The target was a bacterial HD/PDEase domain-containing protein.

Target sequence: MKITKELIGKIEKEAREFFQDASGCHDWSHVERVRKMALHVGKLEKANVQVLEIASLLHDIGRRDEMKSKGLFCHAEKGAELAIEILDRYCIENEMKKEIIHCIFTHRNRTTKKPESLEAKILFDADKLDSSGAVSVARDFLFAGNAGSNCLYTGNEKKLAKSKINYSYTKEDSAILEYEINLKYIKDRMLTNTGKNIAKERHKFMKDFFERFWEEVGGKK

Starting minibinder: SDEERIERLLDRVYEVLMQNDERYDDIEDFAKFEKKNMEIEIKGDEIIARFRVMGKTFELKEKLTPENEFRDFSRIMGKVIQVIRLEKAKQ

The two are predicted to dock like this:
Amino acid sequence: MKITKELIGKIEKEAREFFQDASGCHDWSHVERVRKMALHVGKLEKANVQVLEIASLLHDIGRRDEMKSKGLFCHAEKGAELAIEILDRYCIENEMKKEIIHCIFTHRNRTTKKPESLEAKILFDADKLDSSGAVSVARDFLFAGNAGSNCLYTGNEKKLAKSKINYSYTKEDSAILEYEINLKYIKDRMLTNTGKNIAKERHKFMKDFFERFWEEVGGKK
Amino acid sequence: SDEERIERLLDRVYEVLMQNDERYDDIEDFAKFEKKNMEIEIKGDEIIARFRVMGKTFELKEKLTPENEFRDFSRIMGKVIQVIRLEKAKQ
Repeated sequence: MKITKELIGKIEKEAREFFQDASGCHDWSHVERVRKMALHVGKLEKANVQVLEIASLLHDIGRRDEMKSKGLFCHAEKGAELAIEILDRYCIENEMKKEIIHCIFTHRNRTTKKPESLEAKILFDADKLDSSGAVSVARDFLFAGNAGSNCLYTGNEKKLAKSKINYSYTKEDSAILEYEINLKYIKDRMLTNTGKNIAKERHKFMKDFFERFWEEVGGKK
Repeated sequence: SDEERIERLLDRVYEVLMQNDERYDDIEDFAKFEKKNMEIEIKGDEIIARFRVMGKTFELKEKLTPENEFRDFSRIMGKVIQVIRLEKAKQ
């Protein structure tokens, strides 16, 4: 079976419909960045780029139902269900469909539902890479403002990061605390060699950004 | 109504939580807890959350100001999440 650009365009159009009301960090622009990264990593890893393009376009279509259920449904699991219906309409070959569904089902960072194929690992990496680097810094501050943070920084972030206490929705939950407790470790979650190499470079950018941030706060730059 | 107001604020809290599911991998657990074990009430300019975790009953209060309604609401939800995680960690 040959996957044409026309077929990809039809699948993309269906996927976009699930994002008409989306905002914030998981809008259609996120899907586009993940698609581009998945194809880039996929070419370097010599993976099935047709699987990756379709899986990336469909990977977040479950978020609308996750939102309507107020978090009771997982978007990866619901997205896999929805993707079965879409792929059946376009007569996608059964082995390719099975692989696309696996990629979507396993793309979240969960302990019991791990990517098994090269393509699933690549989609997992491409999705996590949107939480690393320059785009991640911007998303991090946007999220902090939306979550009720009152400030750019507190000065206590490294001390608080060693705590097991949840600081969500508190004055202390700055974008810099999010970096110290989560974003700086994204590089350690990569599953492919190409993903690891890109994540190291993106992490270097974030580290340099926040180092300079503190120099500017201190009046040194 | 106060019930509709609380529902809109909760919807927005869930939107925020789902935007960072790398950090909040327990959203499903919190959603189930909130529906089963928690009552939220607005009285005047206060929001009150009453909930049960690990056999204990808690009551948290936060001032709800008109100009910062979502921020005030999300702060009490963050405190609830904090109490739940701390009490579960004690077992």

However plausible they may seem, the structures and binding effects described here were all predicted, not measured.

## Variant 1: position 75

Arg75→Asn, in the binder's third helix, made predicted binding stronger. Arginine had hydrogen-bonded to the target's Asn150. Asparagine instead lay against target residues Thr170 and Lys171 and hydrogen-bonded to the Lys171 backbone, while its own backbone paired with that of Tyr169. Binder Glu62 also gained a salt bridge to Lys171. The short amide probably let the helix settle closer to this target loop, and the variant became the template for further swaps.

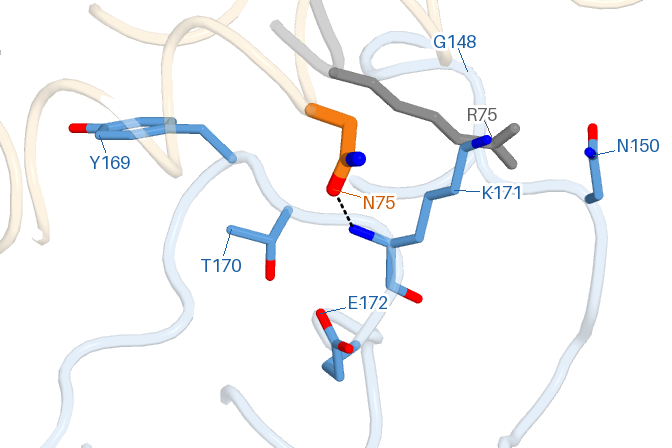
Arg75→Asn, with the old side chain gray, the new one orange and target residues, including Asn150, Tyr169 and Lys171, blue. In every panel, a dashed line is a polar contact in that particular model; the text goes by what most predictions agree on, which may be fewer bonds.

## Variant 2: position 22

Glu22→Thr, in the loop after the first helix, left predicted binding about the same. Salt bridges to the target's Lys128 and Arg189 gave way to a hydrogen bond with Asn182 and packing against Ile186. The new contacts may have offset the lost charge pairs. The template kept glutamate.

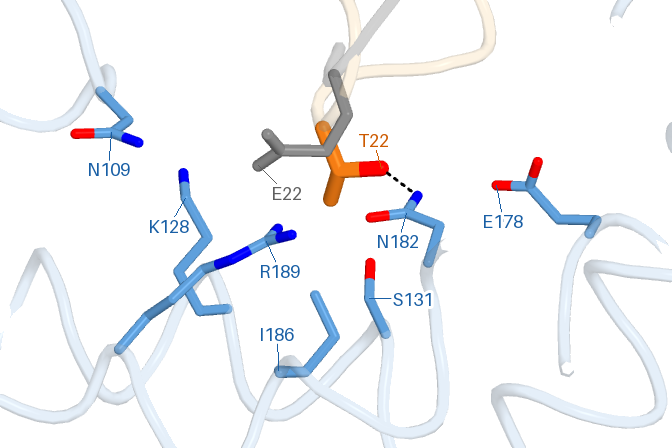
Glu22→Thr among target residues Lys128, Asn182, Ile186 and Arg189.

## Variant 3: position 71

Arg71→Ile, in the third helix, gave a poorer predicted binder and was dropped. Arginine had hydrogen-bonded to the target backbone at Thr170 and Asp173. Isoleucine still touched the target's Gly148 and Lys171, but a hydrocarbon side chain cannot donate hydrogen bonds, and packing alone apparently did not replace them.

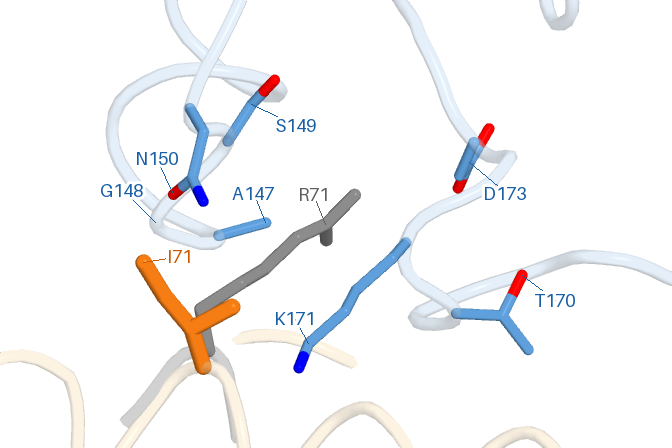
Arg71→Ile beside the target's Gly148, Thr170, Lys171 and Asp173.

## Variant 4: position 24

Predicted binding was essentially unchanged by the loop swap Tyr24→Arg. Tyrosine had hydrogen-bonded to the target's Glu66 and rested against Arg108 and Arg110. Arginine formed a salt bridge with Glu66 but brought its positive charge near the target's Arg63 and Arg108, so attraction and repulsion may have cancelled. Tyrosine stayed.

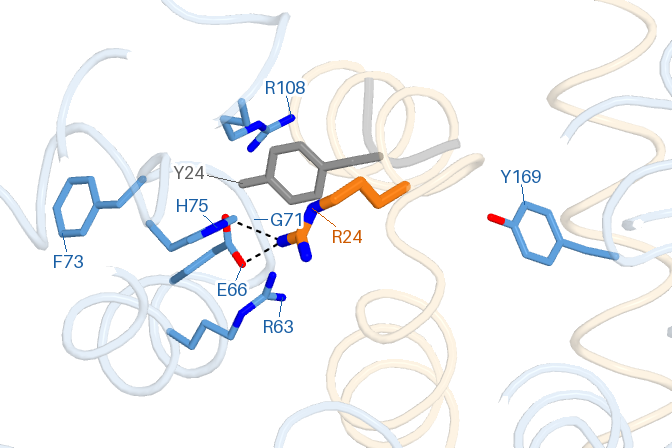
Tyr24→Arg with target residues Arg63, Glu66 and Arg108.

## Variant 5: position 68

Asn68→Ser, in the loop before the third helix, produced a comparable predicted binder and was not kept. The shorter serine lost asparagine's hydrogen bond to target Asn150 and found no lasting partner, which suggested that this bond contributed little.

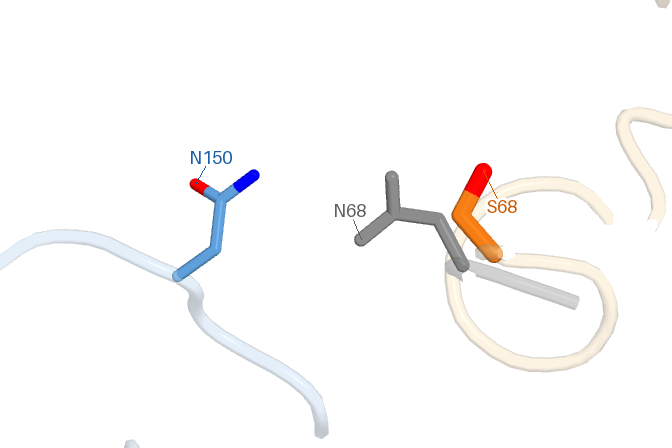
Asn68→Ser near the target's Asn150.

## Variant 6: position 15

With Glu15→Asp, in the first helix, predicted binding held steady. Both acids leaned on the target's Met67, a contact that seemed to tolerate the loss of one methylene group. The template remained as it was.

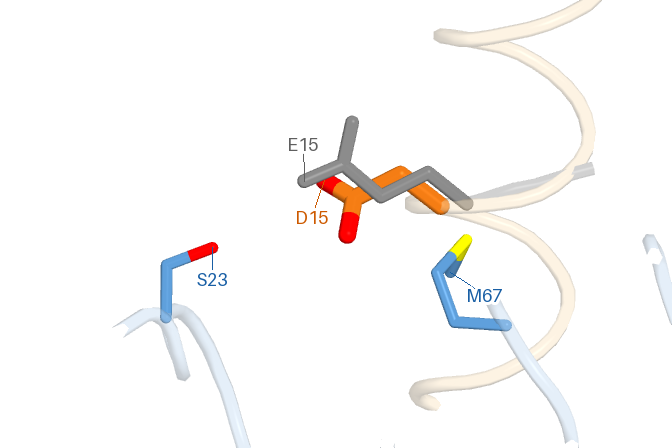
Glu15→Asp with target residues Ser23 and Met67.

## Variant 7: position 24

Tyr24→Met made no appreciable difference to predicted binding and was set aside. Methionine gave up the hydrogen bond to target Glu66 and only grazed that residue, Arg108 and Arg110. The tyrosine's contacts with this charged patch therefore appeared dispensable.

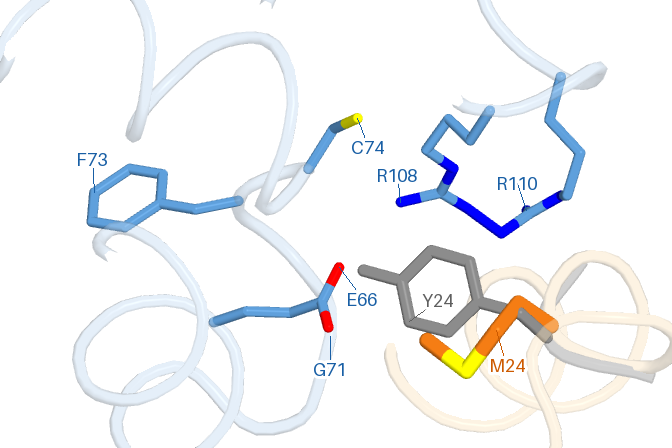
Tyr24→Met beside the target's Glu66, Arg108 and Arg110.

## Variant 8: position 75

Predicted binding was weaker after Asn75→Lys. Lysine merely brushed target Tyr169, losing asparagine's packing and hydrogen bonds along that loop, and the salt bridge from binder Glu62 to target Lys171 disappeared. Like the original arginine, a long cation seemed ill suited to a close approach beside Lys171. The template retained asparagine.

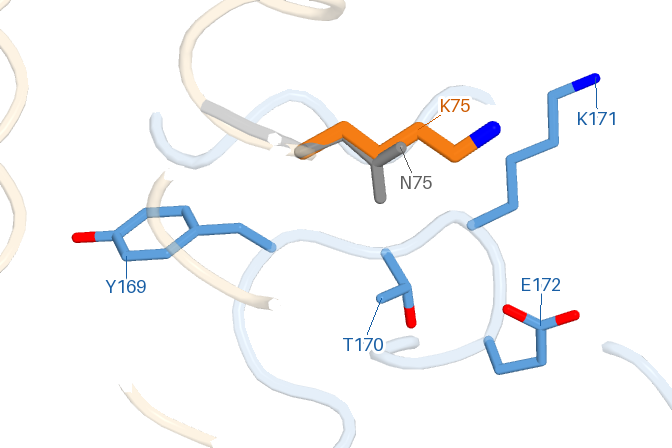
Asn75→Lys alongside target residues Tyr169 to Glu172.

## Variant 9: position 13

Val13→Phe, in the first helix, yielded a better predicted binder. Valine had made no persistent contact in the template, whereas the larger phenylalanine reached the target's Tyr169, and binder Val16 joined it there. Nonpolar packing around the tyrosine ring probably explained the gain, which came despite the loss of binder Asn75's backbone bond to that residue. Phe13 joined Asn75 in the template.

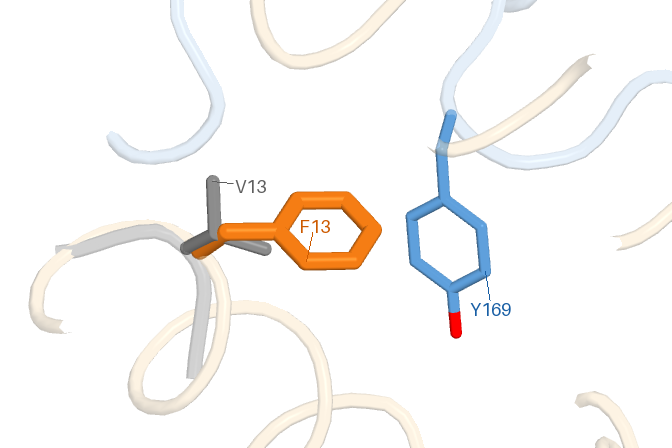
Val13→Phe next to the target's Tyr169.

## Variant 10: position 24

Tyr24→Glu was neither a better nor a poorer predicted binder, and was not adopted. In this comparison, neither side chain held a stable contact with the target, consistent with the position's tolerance of arginine and methionine.

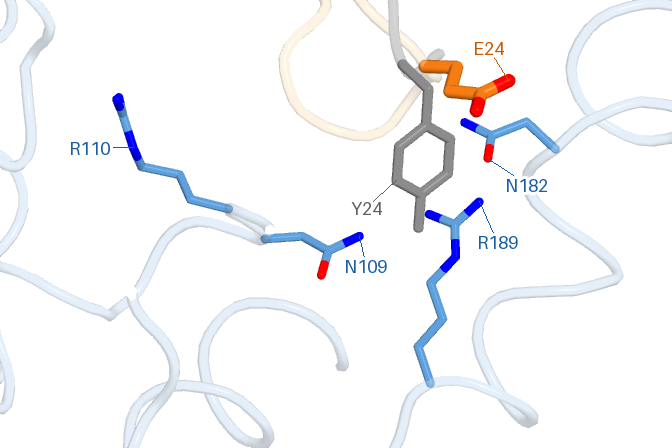
Tyr24→Glu with target residues Asn109, Arg110, Asn182 and Arg189.

## Variant 11: position 85

The charge reversal Arg85→Glu, late in the third helix, led to stronger predicted binding. Arginine had only skimmed the target's Asn166, while glutamate packed against it and formed a hydrogen bond, plausibly because a carboxylate readily accepts one from an amide. Binder Gln82 also came to rest on Asn166, and binder Glu7 gained a salt bridge to target Lys70. Glu85 was carried into the template.

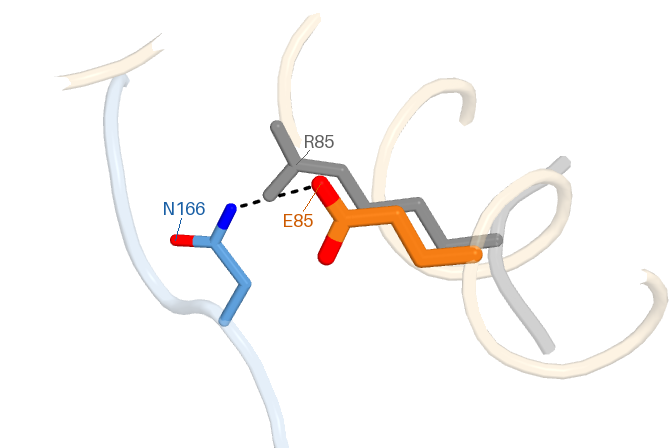
Arg85→Glu beside the target's Asn166.

## Variant 12: position 20

Predicted binding stayed level with Asn20→Phe, just past the first helix. Asparagine had touched target Phe143 and hydrogen-bonded to Glu178. The ring packed against both and against Leu183, but the hydrogen bond was lost, as was binder Glu22's salt bridge to target Lys128. Added packing may have balanced the polar losses, and the template kept asparagine.

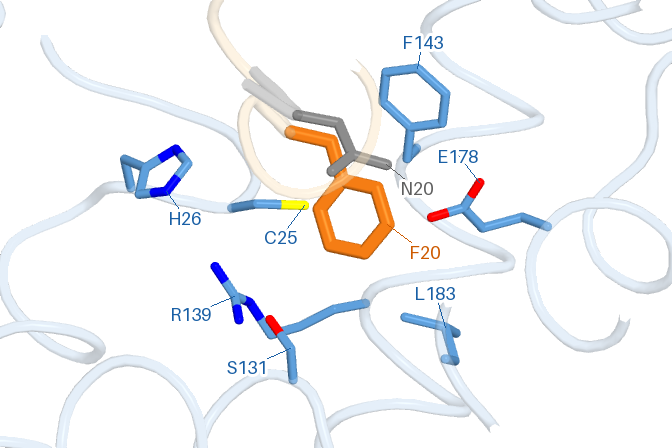
Asn20→Phe among target residues Phe143, Glu178 and Leu183.

## Variant 13: position 11

Asp11→Asn, in the first helix, had little effect on predicted binding and was not retained. A salt bridge to the target's Lys70 became a hydrogen bond, so a neutral partner of similar shape seemed adequate for that lysine.

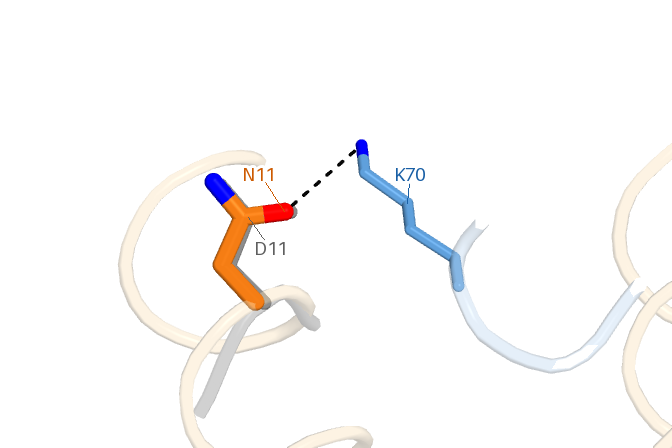
Asp11→Asn next to the target's Lys70.

## Variant 14: position 75

Asn75→Tyr made a far poorer predicted binder and was rejected. Tyrosine still lay against the target's Thr170 and Lys171, but the hydrogen bonds to the Tyr169 and Lys171 backbones were gone. Binder Ser74 and Arg12 also lost their bonds to the target backbone, at Tyr169 and Asn146 respectively. The bulky ring probably disturbed the fit beyond its own site. Of the four residues seen here, only asparagine bonded to the Lys171 backbone.

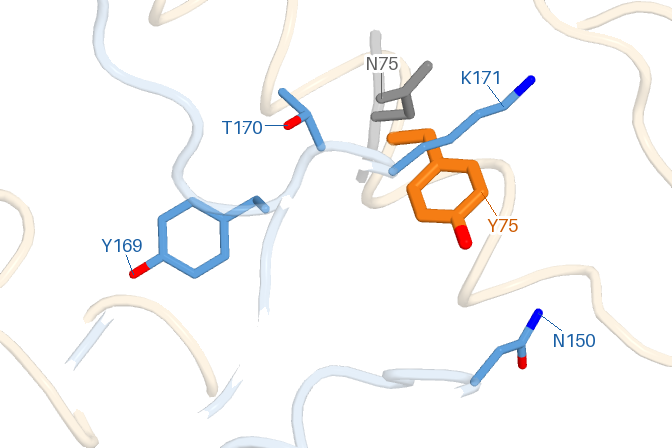
Asn75→Tyr with target residues Tyr169, Thr170 and Lys171.

## Variant 15: position 16

Val16→Phe, in the first helix, weakened predicted binding, so valine stayed. Both side chains contacted the target's Phe143, Ala147 and Tyr169, and the only loss was a hydrogen bond from binder Arg71 to target Asn150. The ring may have crowded the site, but the contacts did not clearly explain the result.

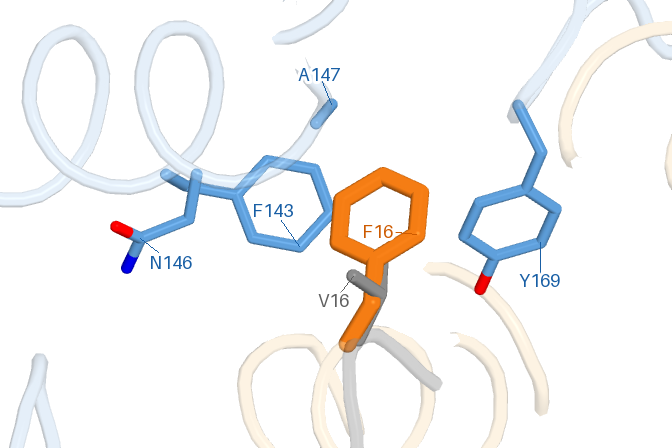
Val16→Phe among the target's Phe143, Ala147 and Tyr169.

## Variant 16: position 23

The loop swap Arg23→Tyr left predicted binding much as before and was not taken up. Arginine had formed salt bridges with the target's Asp173 and Glu178 and a hydrogen bond with Ser168, whereas tyrosine simply rested on Asn182. Charged groups must shed water to pair, which may explain why these bridges offered little net benefit.

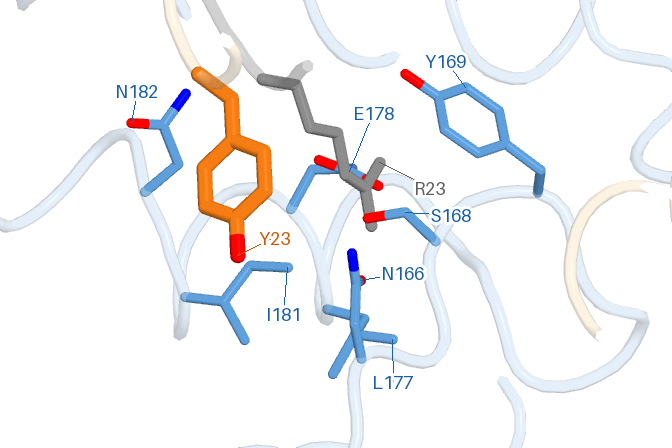
Arg23→Tyr near target residues Ser168, Glu178 and Asn182.

## Variant 17: position 79

An equivalent predicted binder resulted from Lys79→Gln in the third helix. Both residues made only glancing contact with target Thr170, so the charge probably had little to act on. Lysine remained in the template.

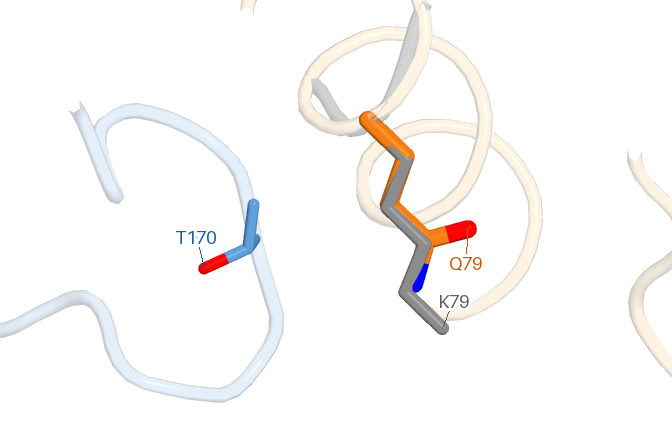
Lys79→Gln beside the target's Thr170.

## Variant 18: position 23

Arg23→Phe scarcely moved predicted binding, and the template stood. Like tyrosine, phenylalanine exchanged arginine's polar contacts for packing on target Asn182. The matching outcomes suggested that the tyrosine hydroxyl had been unimportant.

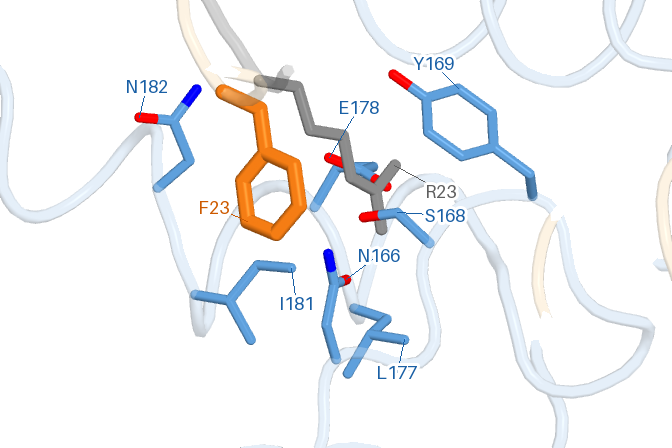
Arg23→Phe with target residues Ser168, Glu178 and Asn182.

## The final template

The best design combined Val13→Phe/Arg75→Asn/Arg85→Glu. It was a far better predicted binder than the start, and its interface was modelled with confidence.

Final sequence: SDEERIERLLDRFYEVLMQNDERYDDIEDFAKFEKKNMEIEIKGDEIIARFRVMGKTFELKEKLTPENEFRDFSNIMGKVIQVIELEKAKQ

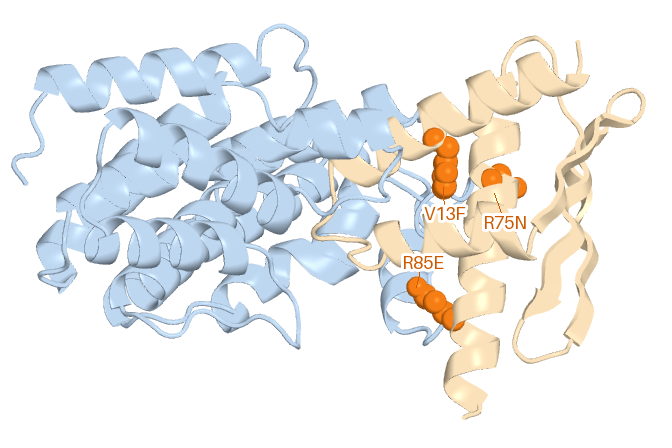
The whole final complex, with the target pale blue, the binder pale orange and the side chains that differ from the start as orange spheres.

The predictions favored a binder that closely engaged the target loop from Asn166 to Lys171. That meant an aromatic ring at binder position 13 against Tyr169, a small amide at 75 bonded to the Lys171 backbone, and a carboxylate at 85 for Asn166. They also favored keeping the hydrogen-bond donor Arg71 and the compact Val16, which sat among the target's Phe143, Ala147 and Tyr169.

Binder positions 11, 15, 20, 22, 23, 24, 68 and 79 tolerated the single swaps tried, even where salt bridges were lost. The choices to avoid, by these predictions, were isoleucine at 71, phenylalanine at 16, a long cation at 75 and, above all, tyrosine at 75.